Student: A glutamate lies among the hydrophobic side chains at this site on ThiS, a sulfur carrier protein from Campylobacterales. How does an antibody Fv fit around it?

The target is: MNIKVNGEVKEYPDNLTLDKLIDDLGIKDKVMASAVNMEIVKKDNWSSCILKDGDIIELLDFVGGG

The starting Fv is: VH: QVQLQQSGPRLVRPSQTLSLTCAISGDSVDSEGYAWNWIRQSPSRGLEWLGYTFLVDEWINDYAVSVKSRITVNPDTSRNQFTLQLNSVTPEDTALYYCARSVFLSALQYWGQGTLVTVSS VL: QSALTQPASVSGSPGQSITISCTGTSSDGRITNEVSWYQQHPDKAPKVLLYYVDFRISGVSSRFSGSKSGNTASLTISGLQAEDQADYHCSSLISPSLRVFGGGTKLTVL

A model of the two together, with the target as the first chain:
Amino acid sequence: MNIKVNGEVKEYPDNLTLDKLIDDLGIKDKVMASAVNMEIVKKDNWSSCILKDGDIIELLDFVGGG
Amino acid sequence: QVQLQQSGPRLVRPSQTLSLTCAISGDSVDSEGYAWNWIRQSPSRGLEWLGYTFLVDEWINDYAVSVKSRITVNPDTSRNQFTLQLNSVTPEDTALYYCARSVFLSALQYWGQGTLVTVSS
Amino acid sequence: QSALTQPASVSGSPGQSITISCTGTSSDGRITNEVSWYQQHPDKAPKVLLYYVDFRISGVSSRFSGSKSGNTASLTISGLQAEDQADYHCSSLISPSLRVFGGGTKLTVL
Repeated sequence: MNIKVNGEVKEYPDNLTLDKLIDDLGIKDKVMASAVNMEIVKKDNWSSCILKDGDIIELLDFVGGG
Repeated sequence: QVQLQQSGPRLVRPSQTLSLTCAISGDSVDSEGYAWNWIRQSPSRGLEWLGYTFLVDEWINDYAVSVKSRITVNPDTSRNQFTLQLNSVTPEDTALYYCARSVFLSALQYWGQGTLVTVSS
Repeated sequence: QSALTQPASVSGSPGQSITISCTGTSSDGRITNEVSWYQQHPDKAPKVLLYYVDFRISGVSSRFSGSKSGNTASLTISGLQAEDQADYHCSSLISPSLRVFGGGTKLTVL
């Protein structure tokens, strides 16, 4: 599936969770907040949030740019 | 549906403090991850972002450099609203003022109806 | 004046396509990956159409599309309709304390 993370298109397997995405990006301890398609996903829900093709993911961290 | 309702004076004298209120319905001002913004619009400068208050773990504020020394944006959880204070106003602060909500620092999705504030003697 | 440059006005006939450009002017007024586009009808608040360059907000017509190339972002409106007559503003987020707007473009539908 293709998703957009902080404006960059990335390719990932289907059924990836938001938690796994953040782990793959190596920024789990830096992410202050996350949203999918303009809806906040709280940290406790990252592992149950299944991403879909075309999703827009916004990650707020201290560095920016995702 | 989130709705933002503005209130405040429409005429302010130079050197005074401009105070505006944005009441929120359909959501809570202390919803984590939402930023509560003030924007103004004038014929000479167009749209101009002024600042926000933003809750992530704790309340964070950022302000535009042009107004940073004079501006304060505060949440009011007891009334489910947020406010703008702009000190020491001049006629150059005359504008149509909007409040708006964003997810983080993203696009401004929900806007108030606007309040035209005139600064003059 | 404006941190981002937009044409002051554009026009088109019903059914045509038009494009509105938004170009950065400096390091403090540059096009980033966080570009949003707003439509503003007279006496109304701006309404967000797109964010992150090309993602349409829910309920926005697929006639609105966005793109970015270098320091220029573009809004394209296809199948132009009378109700598209409005002001259009671009915005770019450069840092947490630096969100900038273009000067706005008046679209006239002839």

Tutor: Numbering each chain sequentially, that is target Glu58. Heavy Phe104 in CDR-H3 rests against it and the neighbouring strands, while light CDR-L2 reaches target Lys4 and Ile56. Every structure and mutation effect here is inferred from computational prediction, and none is measured.

Student: The first trial is light Y51I, at a framework tyrosine touching target Met38 and Ile56. Compared with the start, does predicted binding improve?

Tutor: Yes, predicted binding improves, and this becomes the baseline, the best design so far, on which we build. Ile51 keeps target Met38 but loses Ile56, and light Asn33 gains target Gly7. The smaller side chain may let nearby loops settle differently.

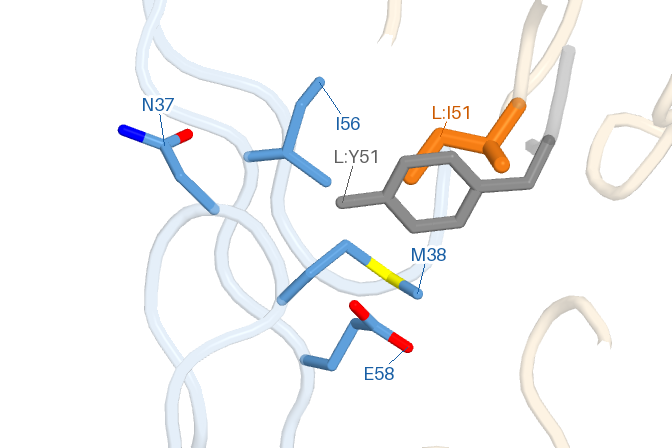
Light Y51I beside target Met38 and Ile56, with the old side chain gray, the new one orange and target residues blue. These views use one predicted model apiece and draw its polar contacts as dashes; only those that persist from model to model count as bonds in the text.

Student: In CDR-H3, heavy Ser106 hydrogen-bonds to target Glu58, and heavy Ala107 grazes target Met38. If I introduce S106L/A107W, does binding go down?

Tutor: Yes, it is predicted to drop sharply. Leu106 lies against target Glu58 and Trp107 against Met38, but light Ile51 loses Met38 and heavy Phe104 loses target Ala35. The added bulk probably displaces its neighbours.

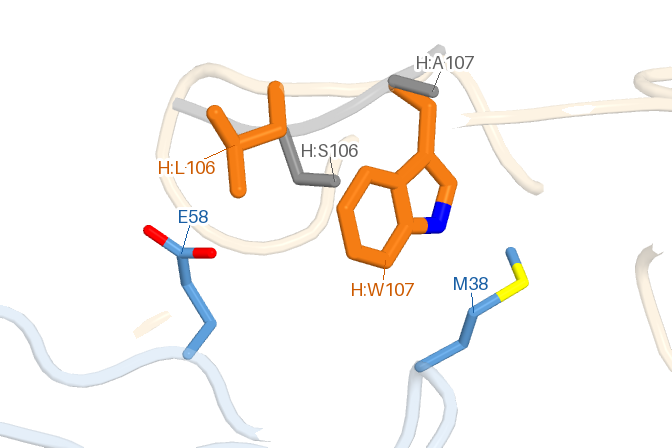
Heavy S106L/A107W with target Met38 and Glu58.

Student: Heavy Phe54 in CDR-H2 touches target Leu60. With heavy Ala107 again at the edge of target Met38, sort heavy F54M/A107Y: stronger, weaker or no change?

Tutor: Weaker, by prediction. Met54 retains target Leu60 and Tyr107 meets Met38, while light Phe55 loses target Asn37. A ring at 107 may crowd the interface, though neither mutation is tested alone.

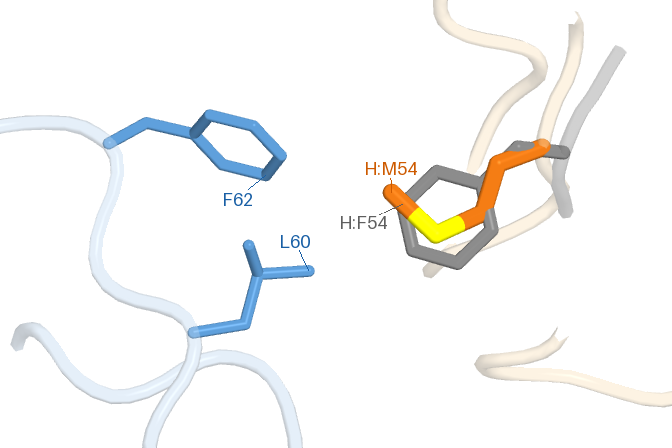
Heavy F54M with target Leu60 and Phe62.

Student: Heavy Glu32 in CDR-H1 skims target Ile40, and heavy Val103 in CDR-H3 rests on target Met38. Does E32M/V103F make the binder stick better?

Tutor: No, modelled binding is far worse. The complex has no reliable predicted arrangement, so there are no contacts to explain why.

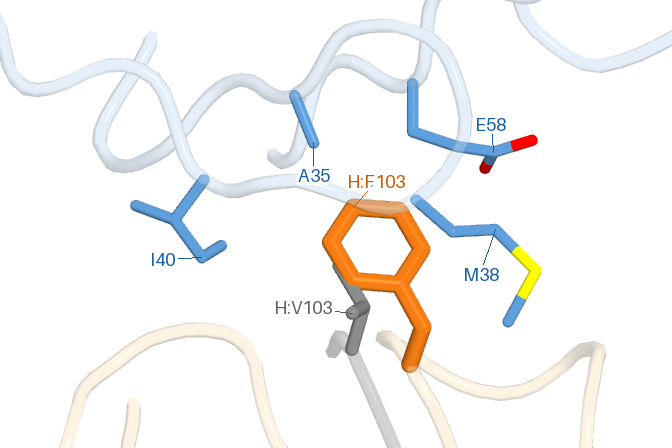
Heavy V103F with target Ala35, Met38, Ile40 and Glu58.

Student: Take heavy S106L alone, replacing the serine bonded to target Glu58. Does it improve on the baseline?

Tutor: No, predicted binding is on a par. Leucine trades the hydrogen bond for packing against target Met38 and Glu58, amid other contact shifts. That bond seems replaceable, and the earlier pair's large loss points to Trp107, alone or combined with Leu106.

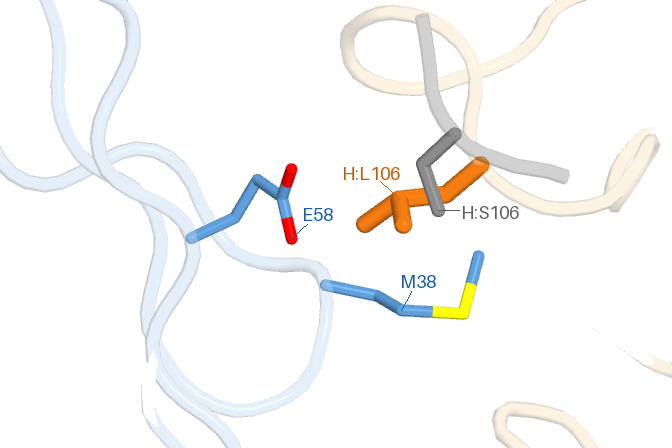
Heavy S106L with target Met38 and Glu58.

Student: Heavy Phe104 sits among target Ala33, Ser34, Ala35, Ile40, Glu58, Leu59 and Leu60. With F104W, does binding go down?

Tutor: Yes, computed binding drops. Tryptophan reaches the same residues and heavy Tyr34 gains a hydrogen bond to target Glu39, but light Asn33 leaves target Gly7. The larger ring may shift how the Fv sits.

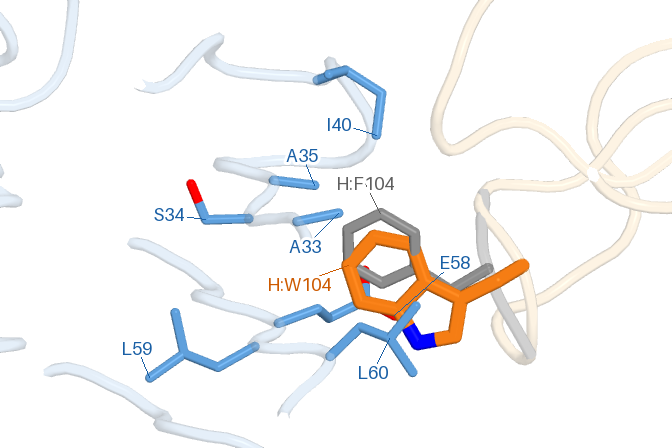
Heavy F104W with target Ala33, Ala35, Ile40, Glu58 and Leu60.

Student: Heavy Val56 in CDR-H2 contacts target Met32, and light Asp54 in CDR-L2 forms a salt bridge with target Lys4. Is heavy V56G/light D54E stronger, weaker or unchanged?

Tutor: Much weaker, as modelled. Neither new residue holds a stable contact with the target. Glycine removes the packing side chain, and glutamate, despite keeping the charge, may be too long for that bridge. Their shares of the loss cannot be separated.

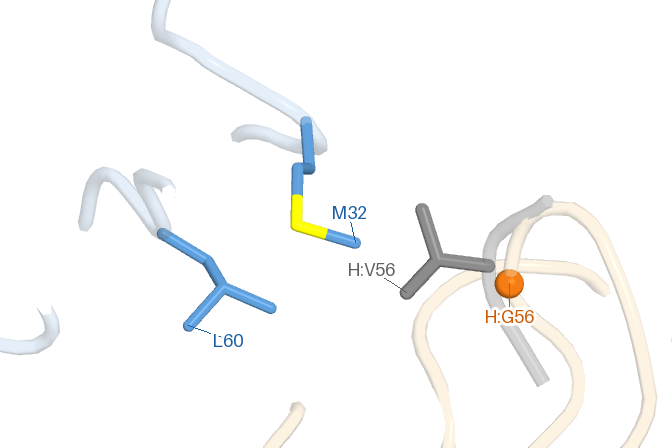
Heavy V56G with target Met32 and Leu60.

Student: Light Phe55 in CDR-L2 touches target Asn37 and Ile56, while heavy Phe104 occupies the patch around target Ala35. Does heavy F104L/light F55E stick better?

Tutor: Yes, predicted binding improves, and both mutations enter the baseline. Light Glu55 keeps target Ile56 and forms a salt bridge with Lys4. Heavy Leu104 covers nearly the same patch, and the backbone of heavy Leu105 now hydrogen-bonds to target Glu58. Charge pairing and a closer-fitting loop could both contribute.

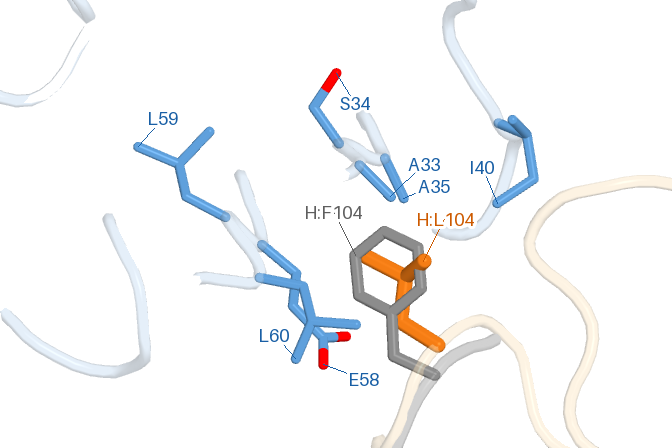
Heavy F104L with target Ala33, Ala35, Ile40, Glu58 and Leu60.

Student: Heavy Ile60 in CDR-H2 leans on target Phe62. Compared with the baseline, does I60H improve binding?

Tutor: No, expected binding is about the same, so isoleucine stays. Histidine also lies against target Phe62, suggesting a tolerant position.

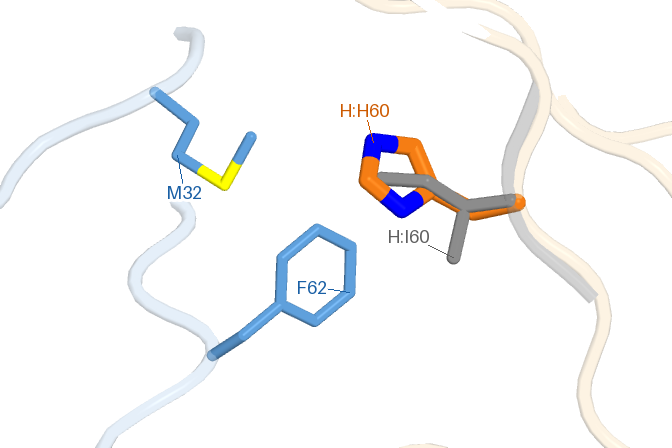
Heavy I60H with target Met32 and Phe62.

Student: Heavy Val56 now touches target Met32 and Ala33, and light Glu55 meets target Lys4 and Ile56. If I introduce heavy V56I/light E55L, does binding fall?

Tutor: Yes, it falls in the prediction. The isoleucine keeps valine's partners, whereas light Leu55 retains target Ile56 but loses Lys4. The missing salt bridge is the likelier cause.

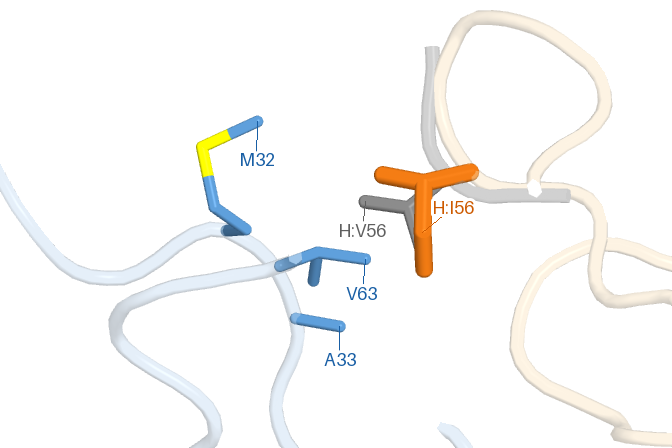
Heavy V56I with target Met32, Ala33 and Val63.

Student: Heavy Phe54 contacts target Leu60 and Phe62, and light Ile51 contacts target Met38. Where does heavy F54I/light I51Y belong: stronger, weaker or no change?

Tutor: Stronger, by prediction, and both are carried forward. Light Tyr51 regains target Ile56, heavy Ile54 only brushes target Leu60, and light Tyr52 loses a hydrogen bond to target Glu58. These contacts do not readily explain the gain. Since isoleucine beats tyrosine at light 51 in the starting design, either F54I helps or the preference depends on the surrounding residues.

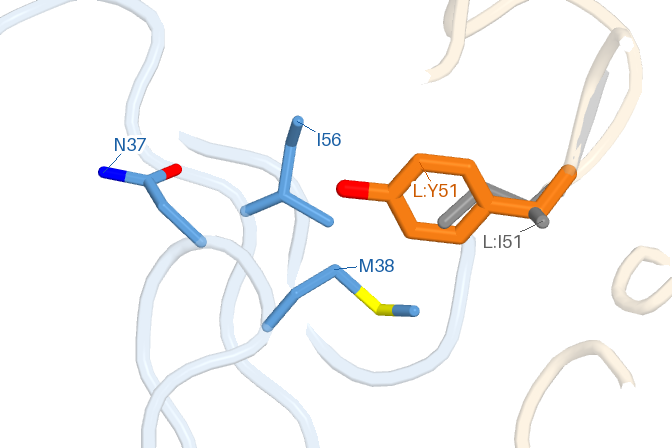
Light I51Y with target Asn37, Met38 and Ile56.

Student: Heavy Leu104 covers the patch including target Ala35 and Ile40, and light Tyr51 spans target Met38 and Ile56. Does heavy L104H/light Y51L make the binder stick better?

Tutor: No, computed binding is much worse. Heavy His104 and Val103 both lack the contact with target Ile40, and light Leu51 misses target Ile56. A polar ring probably suits this largely hydrophobic patch poorly, though the light mutation may also matter.

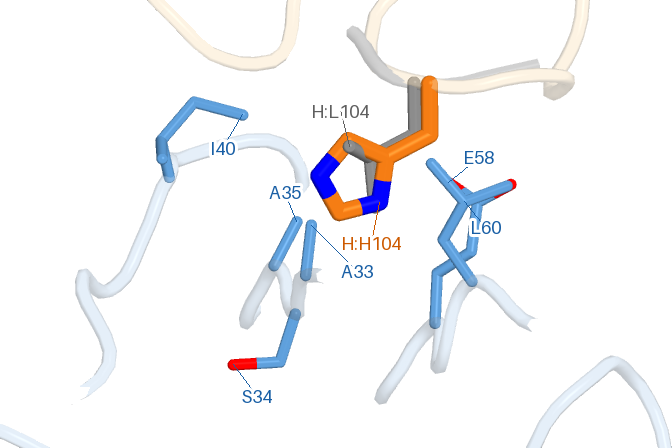
Heavy L104H with target Ala33, Ala35, Ile40, Glu58 and Leu60.

Student: Heavy Ile60 and light Pro96, in CDR-L3, both touch target Phe62. Does heavy I60R/light P96K improve on the baseline?

Tutor: No, modelled binding is comparable, and neither is kept. Arg60 stays on target Phe62, while Lys96 exchanges it for a salt bridge to target Asp61 and contact with Gly66. The new bridge may merely offset the lost packing.

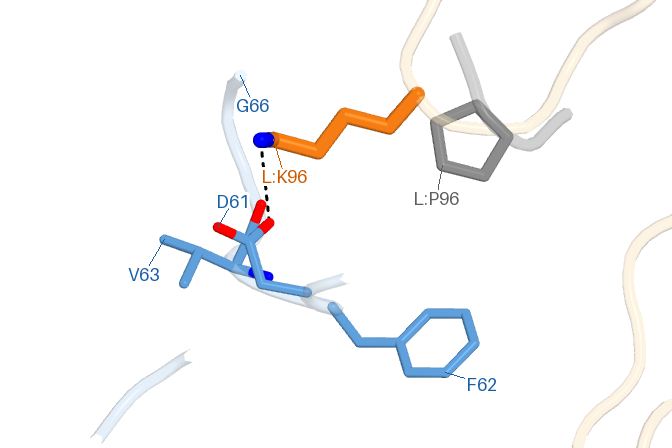
Light P96K with target Asp61, Phe62 and Gly66.

Student: Heavy Val103 rests on target Met38 and Ile40, and light Asp54 pairs with target Lys4. With heavy V103T/light D54Y, does binding go down?

Tutor: Yes, it is expected to drop. Thr103 keeps both partners and hydrogen-bonds to the backbone of target Met38. Tyr54 touches and hydrogen-bonds to target Lys4. These bonds may not repay losing a charge pair and placing a hydroxyl among hydrophobic residues.

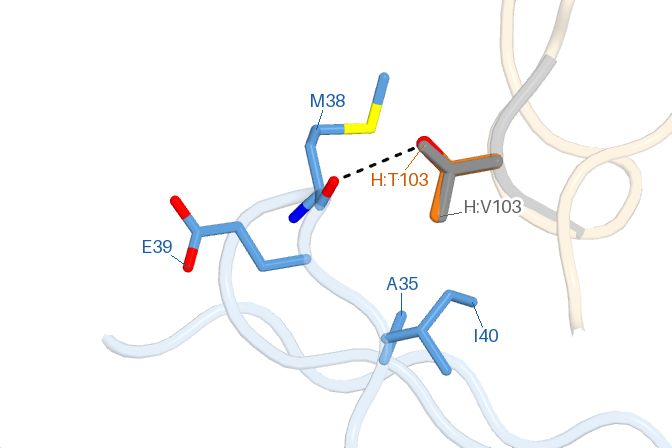
Heavy V103T with target Met38 and Ile40.

Student: Sort heavy L104F/light Y51T, which changes the leucine over target Ala35 and the tyrosine on target Met38 and Ile56: stronger, weaker or unchanged?

Tutor: Far weaker, as predicted. Light Thr51 makes no lasting target contact. Phe104 keeps leucine's partners, but heavy Leu105 loses its bond to target Glu58 and heavy Val103 loses target Ile40. The ring may lift the loop, while threonine seems too short to reach.

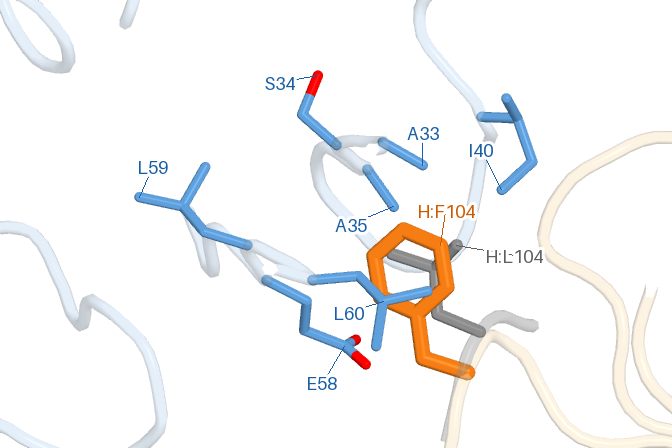
Heavy L104F with target Ala33, Ala35, Ile40, Glu58 and Leu60.

Student: Does heavy L104W alone, at that same patch, make the binder stick better?

Tutor: No, predicted binding is far worse. Tryptophan shifts out toward target Leu60, Asp61 and Phe62, and heavy Leu105 again loses its backbone bond. This single mutation suggests that the space is too small for such a large ring.

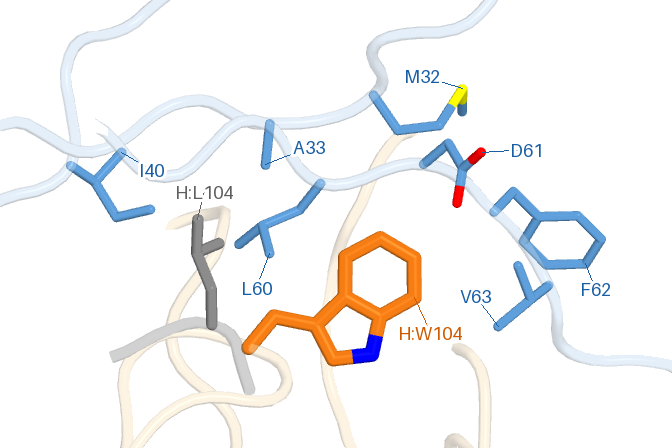
Heavy L104W with target Ala33, Ile40, Leu60, Asp61 and Phe62.

Student: Heavy Glu32 grazes target Ile40 and Lys42. Light Tyr52 in CDR-L2 has a backbone hydrogen bond with target Lys4 and also touches Asn6, Gly7 and Ile56. Does heavy E32Q/light Y52R improve on the baseline?

Tutor: No, computed binding is level, so the baseline stands. Gln32 remains peripheral. Arg52 bonds to the backbone of target Asn6 and forms a salt bridge with Glu58, but the bond to Lys4 disappears, as does heavy Leu105's to Glu58. Gains and losses plausibly cancel.

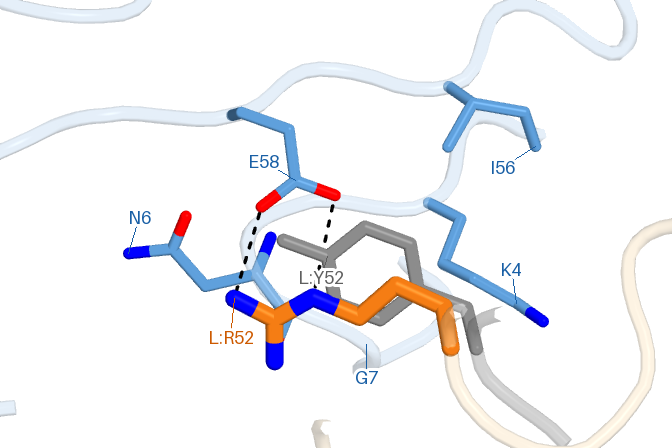
Light Y52R with target Lys4, Asn6, Gly7, Ile56 and Glu58.

Student: Heavy Ser106 now only skims target Met38 and Glu58, and light Asn33 in CDR-L1 rests on target Gly7. If I introduce heavy S106D/light N33G, does binding go down?

Tutor: Yes, modelled binding drops. Asp106 presses against target Met38 and Glu58, bringing negative charges together, and Gly33 hardly reaches target Gly7. Repulsion and lost packing may both contribute.

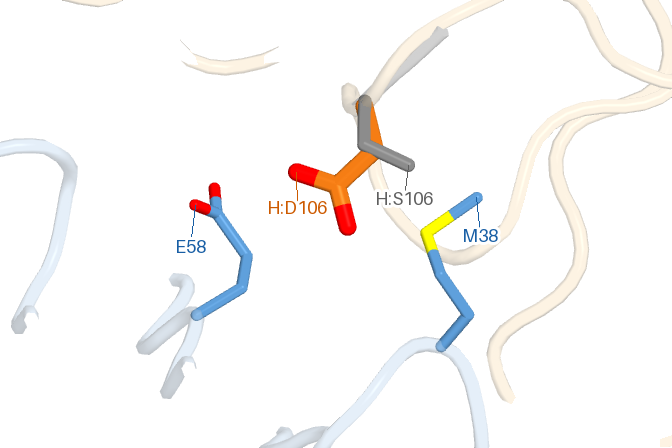
Heavy S106D with target Met38 and Glu58.

Student: Which design is best overall?

Tutor: The one carrying heavy F54I/F104L and light F55E, with light 51 back at tyrosine. It is predicted to bind far better than the start, with a confidently modelled interface.

Its sequence is: VH: QVQLQQSGPRLVRPSQTLSLTCAISGDSVDSEGYAWNWIRQSPSRGLEWLGYTILVDEWINDYAVSVKSRITVNPDTSRNQFTLQLNSVTPEDTALYYCARSVLLSALQYWGQGTLVTVSS VL: QSALTQPASVSGSPGQSITISCTGTSSDGRITNEVSWYQQHPDKAPKVLLYYVDERISGVSSRFSGSKSGNTASLTISGLQAEDQADYHCSSLISPSLRVFGGGTKLTVL

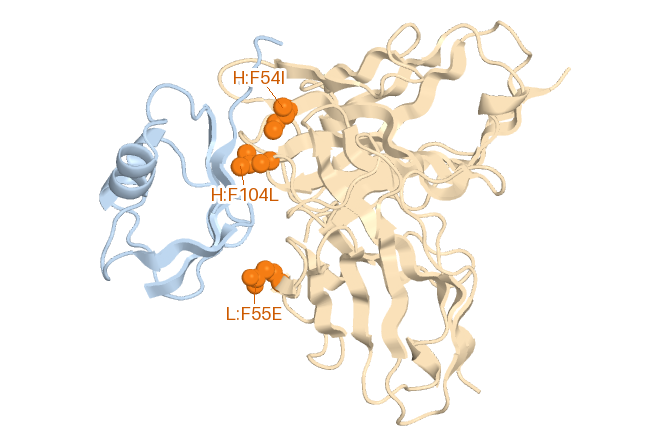
The whole final complex, with the target pale blue, the binder pale orange and side chains that differ from the start as orange spheres.

Student: What does this target want from a binder?

Tutor: The predictions favor compact hydrophobic side chains at the centre. Heavy Leu104 covers the patch around target Ala35, with heavy Leu105's backbone bonded to target Glu58. Heavy Val103 meets target Met38 and Ile40, and heavy Val56 meets target Met32. On the light chain, they favor acidic Asp54 and Glu55 around target Lys4, and tyrosine or isoleucine at 51, depending on context, to reach target Met38. Heavy 60 accepts varied side chains.

Much of this comes from paired mutations, so the firmest warning is against tryptophan at heavy 104. More tentatively, the predictions favor avoiding other rings there or at heavy 103 and 107, glycine at heavy 56, and an acid at heavy 106 beside target Glu58.